Scientist: The target is 5-formyltetrahydrofolate cyclo-ligase from Bacillota: MTDKKTLRRRFLEKRLGLSTKDVKTTSEKIITRLFSLQEFKESETVMFYVDTRNEVQTIEAIKKVLAMGKRVVLPKVKKGQGLLAVEIKDISELKPGTFGLLEPEGDEGLEPEIIDLVVVPGVAFDRQGHRLGYGAGYYDGFLPQLRPGVKKIALAFEVQVAESIPVEEHDVRMDAVITEKCVYRFCKSG

The starting design is an 83-residue minibinder: EEEEEEEEEEEKNSTEESKAVRKFIRKVLINLIEGFGGPYSEKYLESAIATVRALAKKYEGKPGLRKKLKKVLKDLLAARAEN

Predicted starting complex, target first:
Amino acid sequence: MTDKKTLRRRFLEKRLGLSTKDVKTTSEKIITRLFSLQEFKESETVMFYVDTRNEVQTIEAIKKVLAMGKRVVLPKVKKGQGLLAVEIKDISELKPGTFGLLEPEGDEGLEPEIIDLVVVPGVAFDRQGHRLGYGAGYYDGFLPQLRPGVKKIALAFEVQVAESIPVEEHDVRMDAVITEKCVYRFCKSG
Amino acid sequence: EEEEEEEEEEEKNSTEESKAVRKFIRKVLINLIEGFGGPYSEKYLESAIATVRALAKKYEGKPGLRKKLKKVLKDLLAARAEN
Repeated sequence: MTDKKTLRRRFLEKRLGLSTKDVKTTSEKIITRLFSLQEFKESETVMFYVDTRNEVQTIEAIKKVLAMGKRVVLPKVKKGQGLLAVEIKDISELKPGTFGLLEPEGDEGLEPEIIDLVVVPGVAFDRQGHRLGYGAGYYDGFLPQLRPGVKKIALAFEVQVAESIPVEEHDVRMDAVITEKCVYRFCKSG
Repeated sequence: EEEEEEEEEEEKNSTEESKAVRKFIRKVLINLIEGFGGPYSEKYLESAIATVRALAKKYEGKPGLRKKLKKVLKDLLAARAEN
């Protein structure tokens, strides 16, 4: 099995090769699928990520979710504390932060137990729900803090779906991966 | 929106030289992603910045490529500032 570093480079090359237009139009299809899910419709507080470097785009989705009257929390990396879930009320609260990447201005995270649904980024995903992240472990450290039963839903382009991803002890599985083609759902082993 | 259509059109009509520049841009972005959290090699950053600036000037007649070069330059400058 190919190691995680080699897989990250391979899948990042695929994602970064998508045209600006394809990223935008395909992201719109993926977001439409997200909004159709029952677990999304039932959620009051949704954690999103802010897209960067050809990830599935979330800025317009965040605006729409706020307009629906739902609460939105966004990730902020805080040195020594890992990922914080910082609530925003308006997209204007995003400012360039670490490496110029957009993040919420607030420094105070909500308790993870208030989150009803998490929209998760990644470099690649497989059909068993395994996620290949960026290597820093921020989501793998954050996701276990959620209430039991909170759904972890990944957004990805179909080109990011791998046949297999190496599994490590503390890796967190996704409940679903949404692509422009379908919603991949994963059953827990019985 | 109109800029996105121009970028796609430009990409479809690109030369082998333009394709090589786009591949170089992707390699720079991957290196930045892999090195997230820093510190980055100062020698690498300065070399990449100089190269991207030269390419942005060389290809100012290609709006799509110029836009990508300026975007990656912004990322490189942000990475240098974090060092």

Where do they meet?

Colleague: The binder's first helix sits by target Thr20, Lys21 and Lys24, and its second lies along target Arg9, Leu12, Glu13 and Leu16. A binder loop and the fourth helix flank target Phe99, and that helix also reaches target Arg53. All these structures, and each variant's change in binding, are computed rather than measured.

Scientist: Would I regret ordering the binder with aspartate in place of Glu34 and lysine in place of Phe36?

Colleague: Probably; predicted binding gets worse. Asp34 keeps the salt bridge to target Arg9 and adds one to Lys5, but no longer packs against Arg9. In the loop, Phe36 rests on target Phe99 and Leu101, whereas lysine meets Gly135 instead. Either loss of packing could matter, and the starting design remains the current lead.

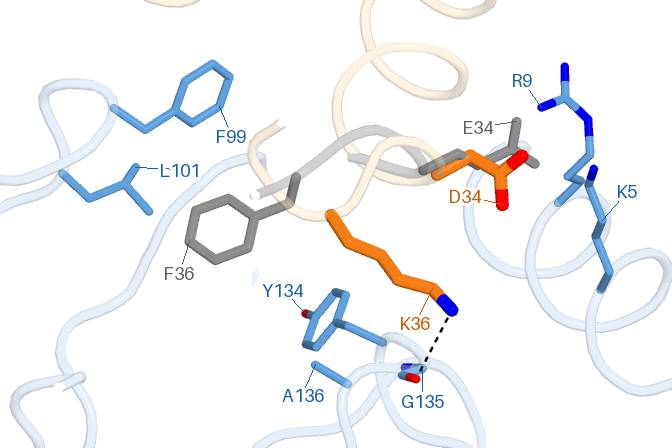
Lys36 and Asp34 near target Lys5, Arg9, Phe99, Leu101 and Gly135, with old side chains gray, new ones orange and target residues blue. Each close-up shows one of several predicted models, with close polar atoms joined by dashes; a bond that most other predictions lack is treated as absent in the text.

Scientist: Do glutamine in place of Lys27 and alanine in place of Gly64 undermine the current lead?

Colleague: No, they are predicted to build on it, and both carry forward. Lys27 has no stable contact, while Gln27 hydrogen-bonds to target Arg9 and Glu13; an amide can both accept and donate, which suits that pair. Binder Glu7 also settles against target Ser19 and Thr20. Ala64 makes no lasting contact but may steady the fourth helix, so the credit cannot be divided.

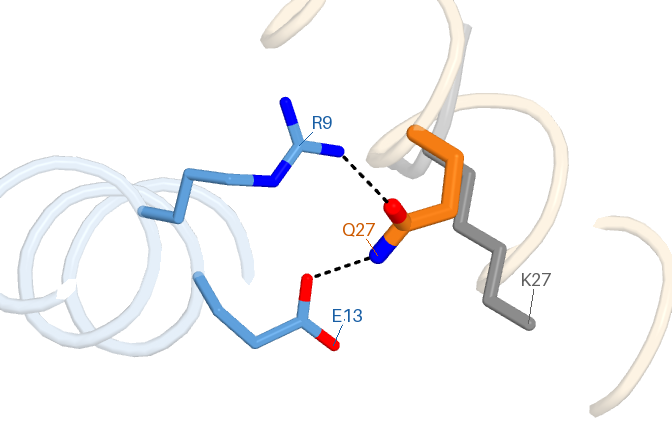
Glutamine in place of Lys27, with target Arg9 and Glu13.

Scientist: Is aspartate in place of Glu7 beneficial for engaging the target?

Colleague: No, it is modelled as detrimental. From the first helix, Glu7 lies against target Ser19 and Thr20 and hydrogen-bonds to Thr20, including its backbone. Aspartate keeps the charge but loses these contacts, apparently because it is a carbon too short.

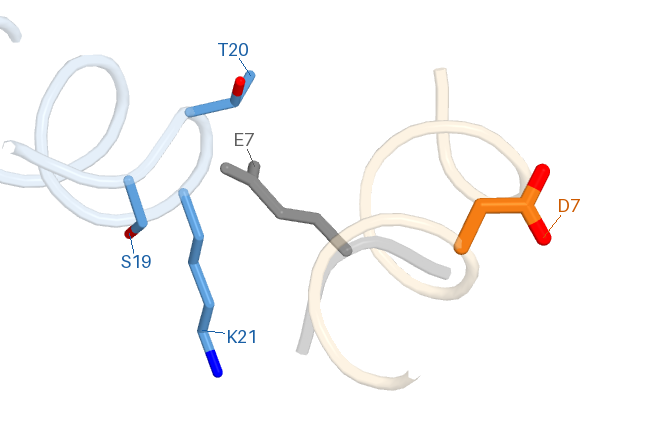
Aspartate in place of Glu7, with target Ser19, Thr20 and Lys21.

Scientist: Is isoleucine in place of Glu4 a gain, a loss or neutral?

Colleague: A predicted gain, and it joins the current lead. This first-helix position gives up a salt bridge to target Lys24 but still contacts Thr20 and Lys21, whose carbon atoms may suit a nonpolar partner. Farther off, binder Phe36 picks up target Thr98, and binder Glu82 hydrogen-bonds to the backbone of target Phe99.

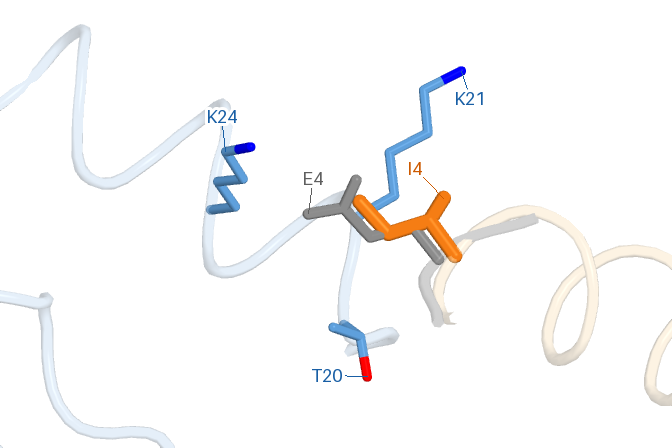
Isoleucine in place of Glu4, with target Thr20, Lys21 and Lys24.

Scientist: With aspartate in place of Glu10 and glutamate in place of Gln27, is binding weaker or stronger?

Colleague: Weaker, by the prediction. Position 10 has no steady contact either way, while Glu27 loses the hydrogen bonds to target Arg9 and Glu13. That looks the likelier cause, since a carboxylate cannot donate to Glu13 and may repel it.

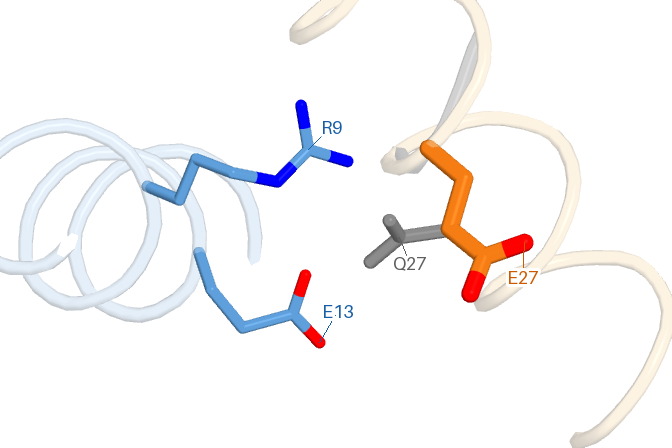
Glutamate in place of Gln27, with target Arg9 and Glu13.

Scientist: Would I regret histidine in place of Arg26 with tryptophan in place of Glu34?

Colleague: Probably; computed binding gets far worse. In the current lead, these second-helix residues form salt bridges, Arg26 with target Glu13 and Glu34 with target Arg9. The variant has no reliable placement, so its contacts are unknown and neither mutation can be singled out.

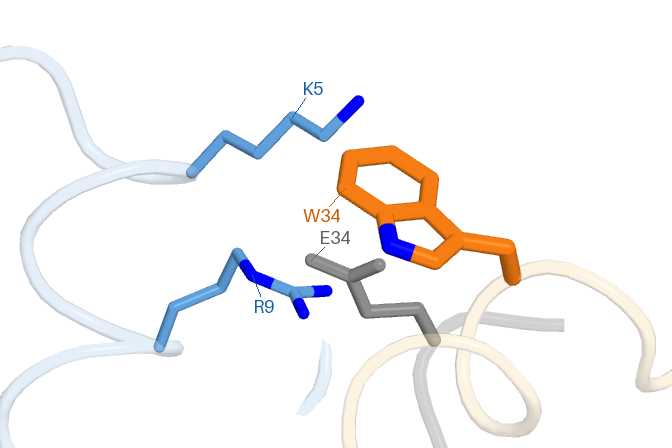
Tryptophan in place of Glu34, overlaid on the earlier pose, with target Lys5 and Arg9.

Scientist: Do tyrosine in place of Glu1 and asparagine in place of Arg26 undermine the current lead?

Colleague: Yes, severely, in the prediction. At the binder's tip, Tyr1 loses a salt bridge to target Lys24. Asn26 still touches target Leu16 but gives up both packing and charge pairing with Glu13. A small polar side chain may cover that surface poorly, though the two effects are entangled.

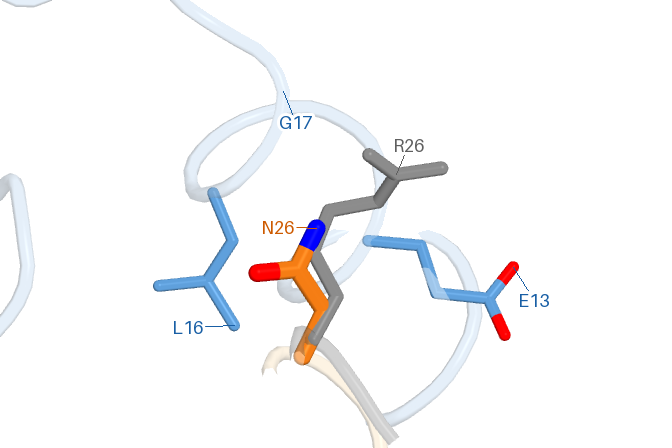
Asparagine in place of Arg26, with target Glu13, Leu16 and Gly17.

Scientist: Can proline in place of Leu29 with histidine in place of Phe36 be regarded as beneficial?

Colleague: No, the pair is predicted to be highly detrimental, and no trustworthy complex emerges. Leu29 ordinarily lies against target Leu16 and Arg53, and Phe36 against target Thr98 and Phe99. Proline could disrupt the second helix, and histidine is more polar than phenylalanine, but both explanations are conjecture.

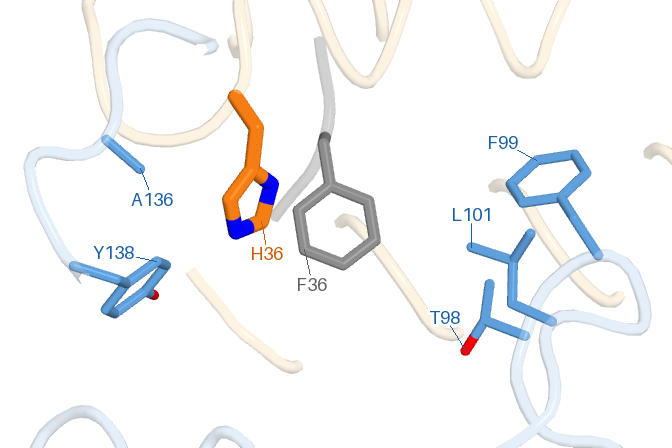
Histidine in place of Phe36, with target Thr98, Phe99 and Leu101.

Scientist: How would you label leucine in place of Ile30 with arginine in place of Lys68?

Colleague: A large predicted loss. Leu30 meets the same target residues as isoleucine, Arg9, Leu12, Glu13 and Leu16, and position 68 in the fourth helix only grazes the target either way. However, binder Arg26 lets go of target Glu13, and binder Glu7 of target Ser19, suggesting that the fit shifts.

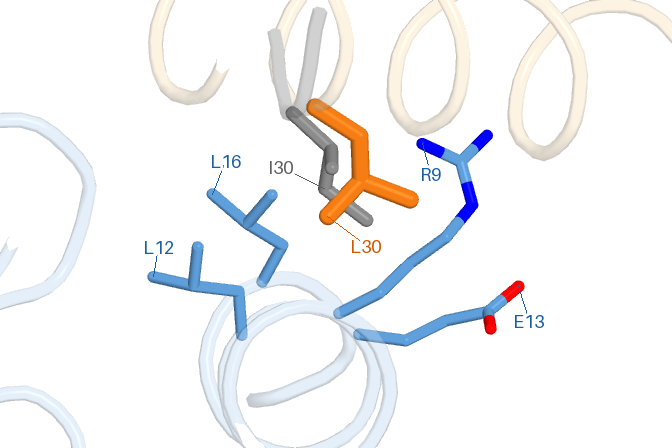
Leucine in place of Ile30, with target Arg9, Leu12, Glu13 and Leu16.

Scientist: Would leucine in place of Glu7 and tryptophan in place of Arg26 make binding weaker or stronger?

Colleague: Much weaker is the expectation, with no dependable pose to inspect. Leucine cannot reproduce Glu7's hydrogen bonds to target Thr20, and tryptophan may be too bulky beside target Glu13 and Leu16.

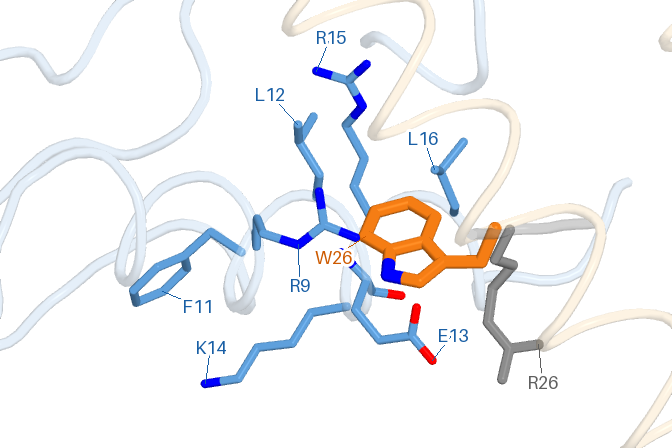
Tryptophan in place of Arg26, overlaid on the earlier pose, with target Arg9, Leu12, Glu13 and Leu16.

Scientist: Is alanine in place of Val21 with glutamate in place of Asp75 an order I'd regret?

Colleague: Probably; modelled binding falls sharply, and the binder's position becomes uncertain. Val21, in the second helix, has no regular target contact and might support the fold. Asp75, in the fourth, pairs with target Arg53. Either mutation could be responsible.

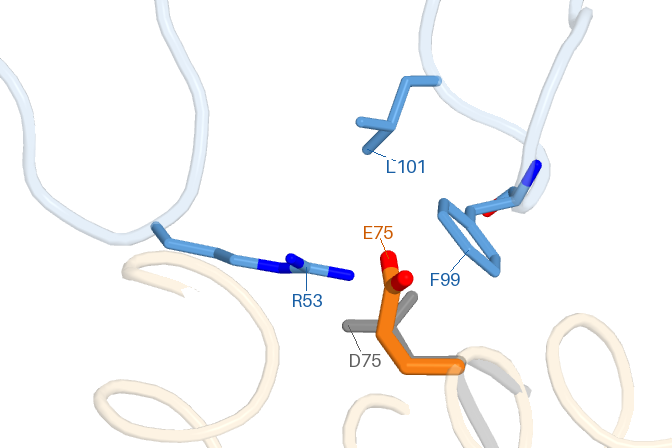
Glutamate in place of Asp75, overlaid on the earlier pose, with target Arg53, Phe99 and Leu101.

Scientist: Does isoleucine in place of Ala78 undermine the current lead?

Colleague: No, it keeps pace in the prediction, though it is not retained. This fourth-helix residue stays on target Phe99 and now reaches Gly100 too. There seems to be room for bulk, but little reward.

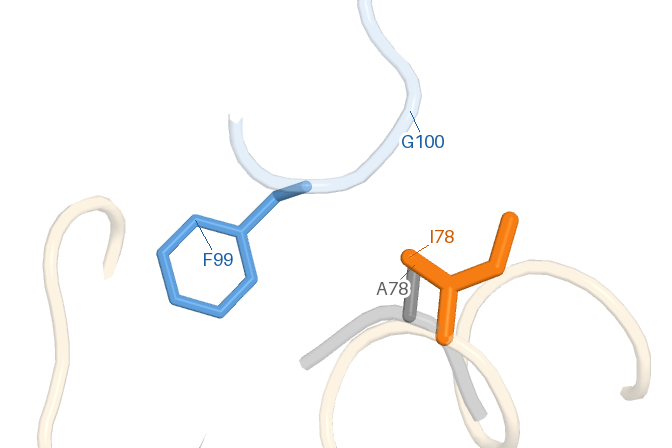
Isoleucine in place of Ala78, with target Phe99 and Gly100.

Scientist: Is glutamate in place of Asp75 beneficial on its own?

Colleague: No, it is computed to be very detrimental. The salt bridge to target Arg53 survives, but binder Phe36 loses target Thr98, and binder Glu82 its hydrogen bond to target Phe99. Accommodating the longer acid may displace its neighbours. This mutation alone could account for the drop seen alongside Ala21.

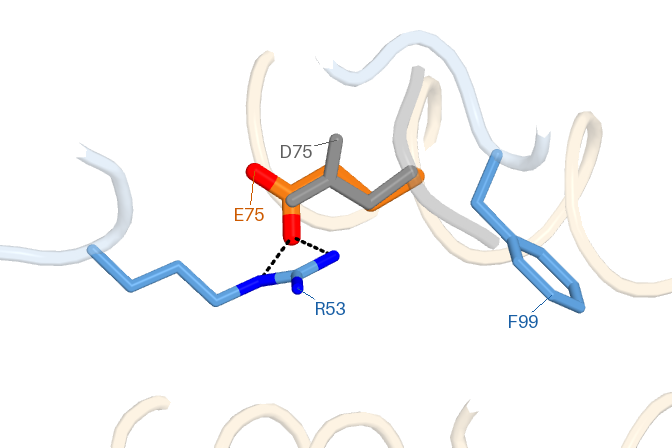
Glutamate in place of Asp75, with target Arg53 and Phe99.

Scientist: Gain, loss or neutral for isoleucine in place of Ala78 plus alanine in place of Glu82?

Colleague: Neutral, as modelled, so the current lead stands. Ile78 again adds target Gly100. Ala82 still touches target Phe99 but gives up the backbone hydrogen bond and the contact with Thr98. Those interactions look dispensable, unless isoleucine compensates.

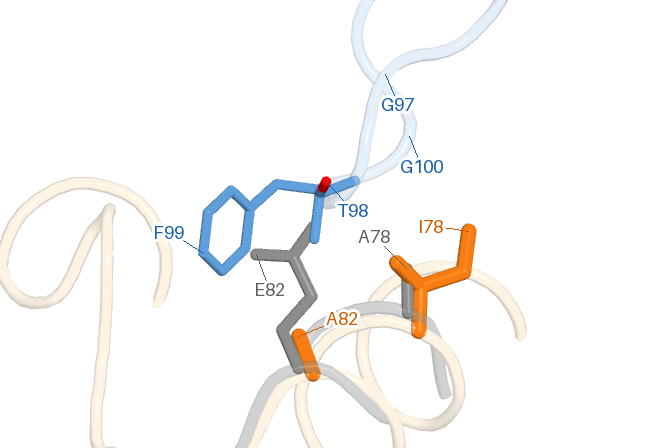
Ala82 and Ile78 in the binder, with target Thr98, Phe99 and Gly100.

Scientist: Weaker or stronger with alanine in place of Glu1 and leucine in place of Ile33?

Colleague: Far weaker, the prediction says. Ala1 cannot pair with target Lys24. Leu33, in the second helix, keeps isoleucine's contacts with target Leu12, Arg53 and Tyr134, yet binder Ala78 comes off target Phe99. Different branching might alter the fit, but the contacts hardly explain so large a drop.

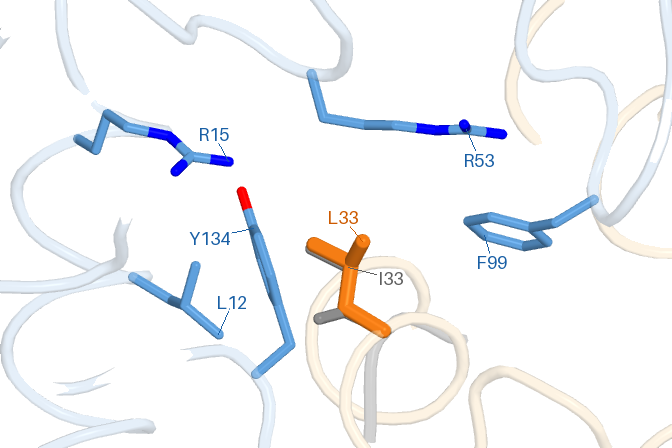
Leucine in place of Ile33, with target Leu12, Arg53, Phe99 and Tyr134.

Scientist: Would I regret lysine in place of Gln27 together with glutamate in place of Asp75?

Colleague: Probably; expected binding gets worse. Lys27 forfeits the hydrogen bonds to target Arg9 and Glu13, while Glu75 again holds target Arg53. The decline is milder than with Glu75 alone, for reasons the contacts leave unclear.

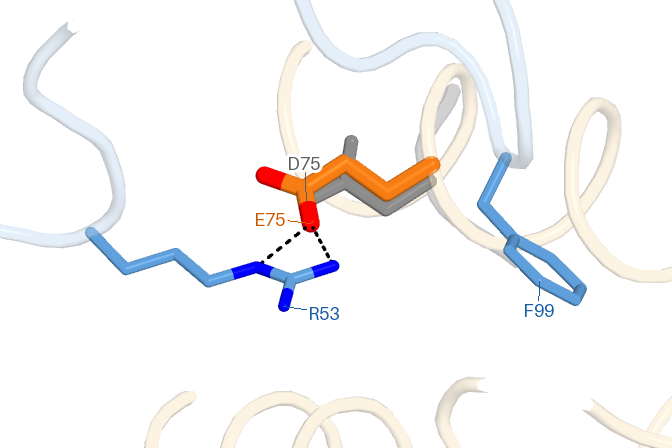
Glutamate in place of Asp75, beside target Arg53 and Phe99.

Scientist: Do serine in place of Glu1 and isoleucine in place of Arg26 undermine what the current lead does well?

Colleague: No, they improve its predicted binding, and both are kept. The salt bridges to target Lys24 and Glu13 disappear, so neither appears essential. Ile26 still packs against target Glu13 and Leu16, where asparagine holds only Leu16, suggesting that coverage matters more than charge, although Ser1 may contribute. Since Glu1 can go, suspicion in its earlier pairings shifts toward Asn26 and Leu33.

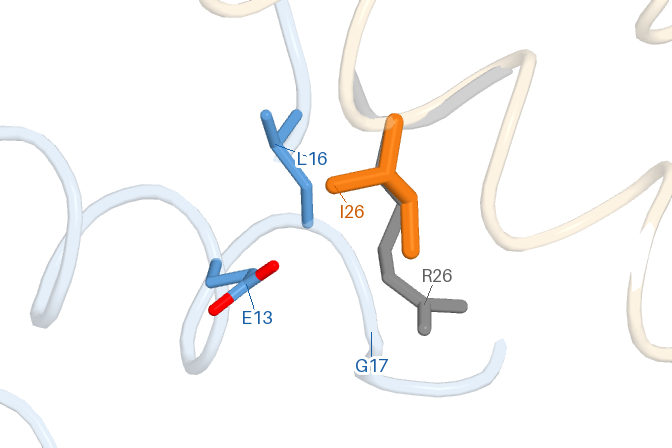
Isoleucine in place of Arg26, with target Glu13, Leu16 and Gly17.

Scientist: Can arginine in place of Glu11 be counted as beneficial?

Colleague: No, it is strongly detrimental in the prediction. Glu11, in the first helix, merely brushes target Ser19, and arginine finds no stable partner, so contacts explain little. Reversing the charge may be unfavorable on a helix that faces target Lys21 and Lys24.

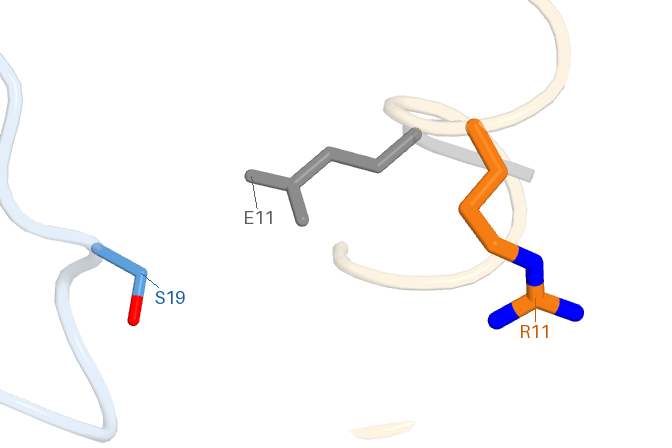
Arginine in place of Glu11, with target Ser19.

Scientist: Which design comes out best overall?

Colleague: The one carrying Ser1, Ile4, Ile26, Gln27 and Ala64, which has a confidently modelled interface and far better predicted binding than the start: SEEIEEEEEEEKNSTEESKAVRKFIIQVLINLIEGFGGPYSEKYLESAIATVRALAKKYEGKPALRKKLKKVLKDLLAARAEN

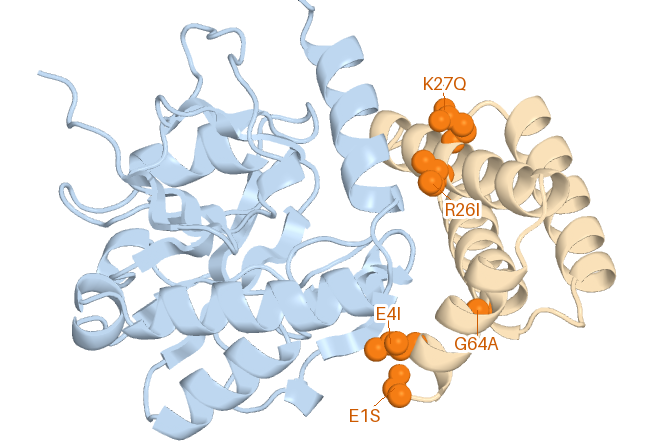
The final complex, with the target pale blue, the binder pale orange and side chains that differ from the start as orange spheres.

Scientist: So what does this target want from a binder?

Colleague: The predictions favor a nonpolar second-helix face, with Ile26, Leu29, Ile30 and Ile33 covering the surface around target Leu12 and Leu16. Beside it, the amides of binder Gln27 and Asn31 and the acid of Glu34 engage target Arg9. On the first helix, they favor nonpolar Ile4 and the reach of Glu7 at target Thr20, with glutamate rather than arginine at position 11. Binder Phe36, Tyr40, Ala78, Ala79 and Glu82 surround target Phe99, with some latitude at 78 and 82, while target Arg53 prefers the short acid of Asp75.

The clearest things to avoid are shortening Glu7, lengthening Asp75 and reversing the charge of Glu11. Paired mutations also argue, less directly, against charge at binder positions 27 and 36, leucine at 30 or 33, proline at 29, replacing Glu34, and rings or asparagine at 26. Even swaps that keep the charge or the size can be costly in these predictions, so length and branching deserve as much care as chemical class.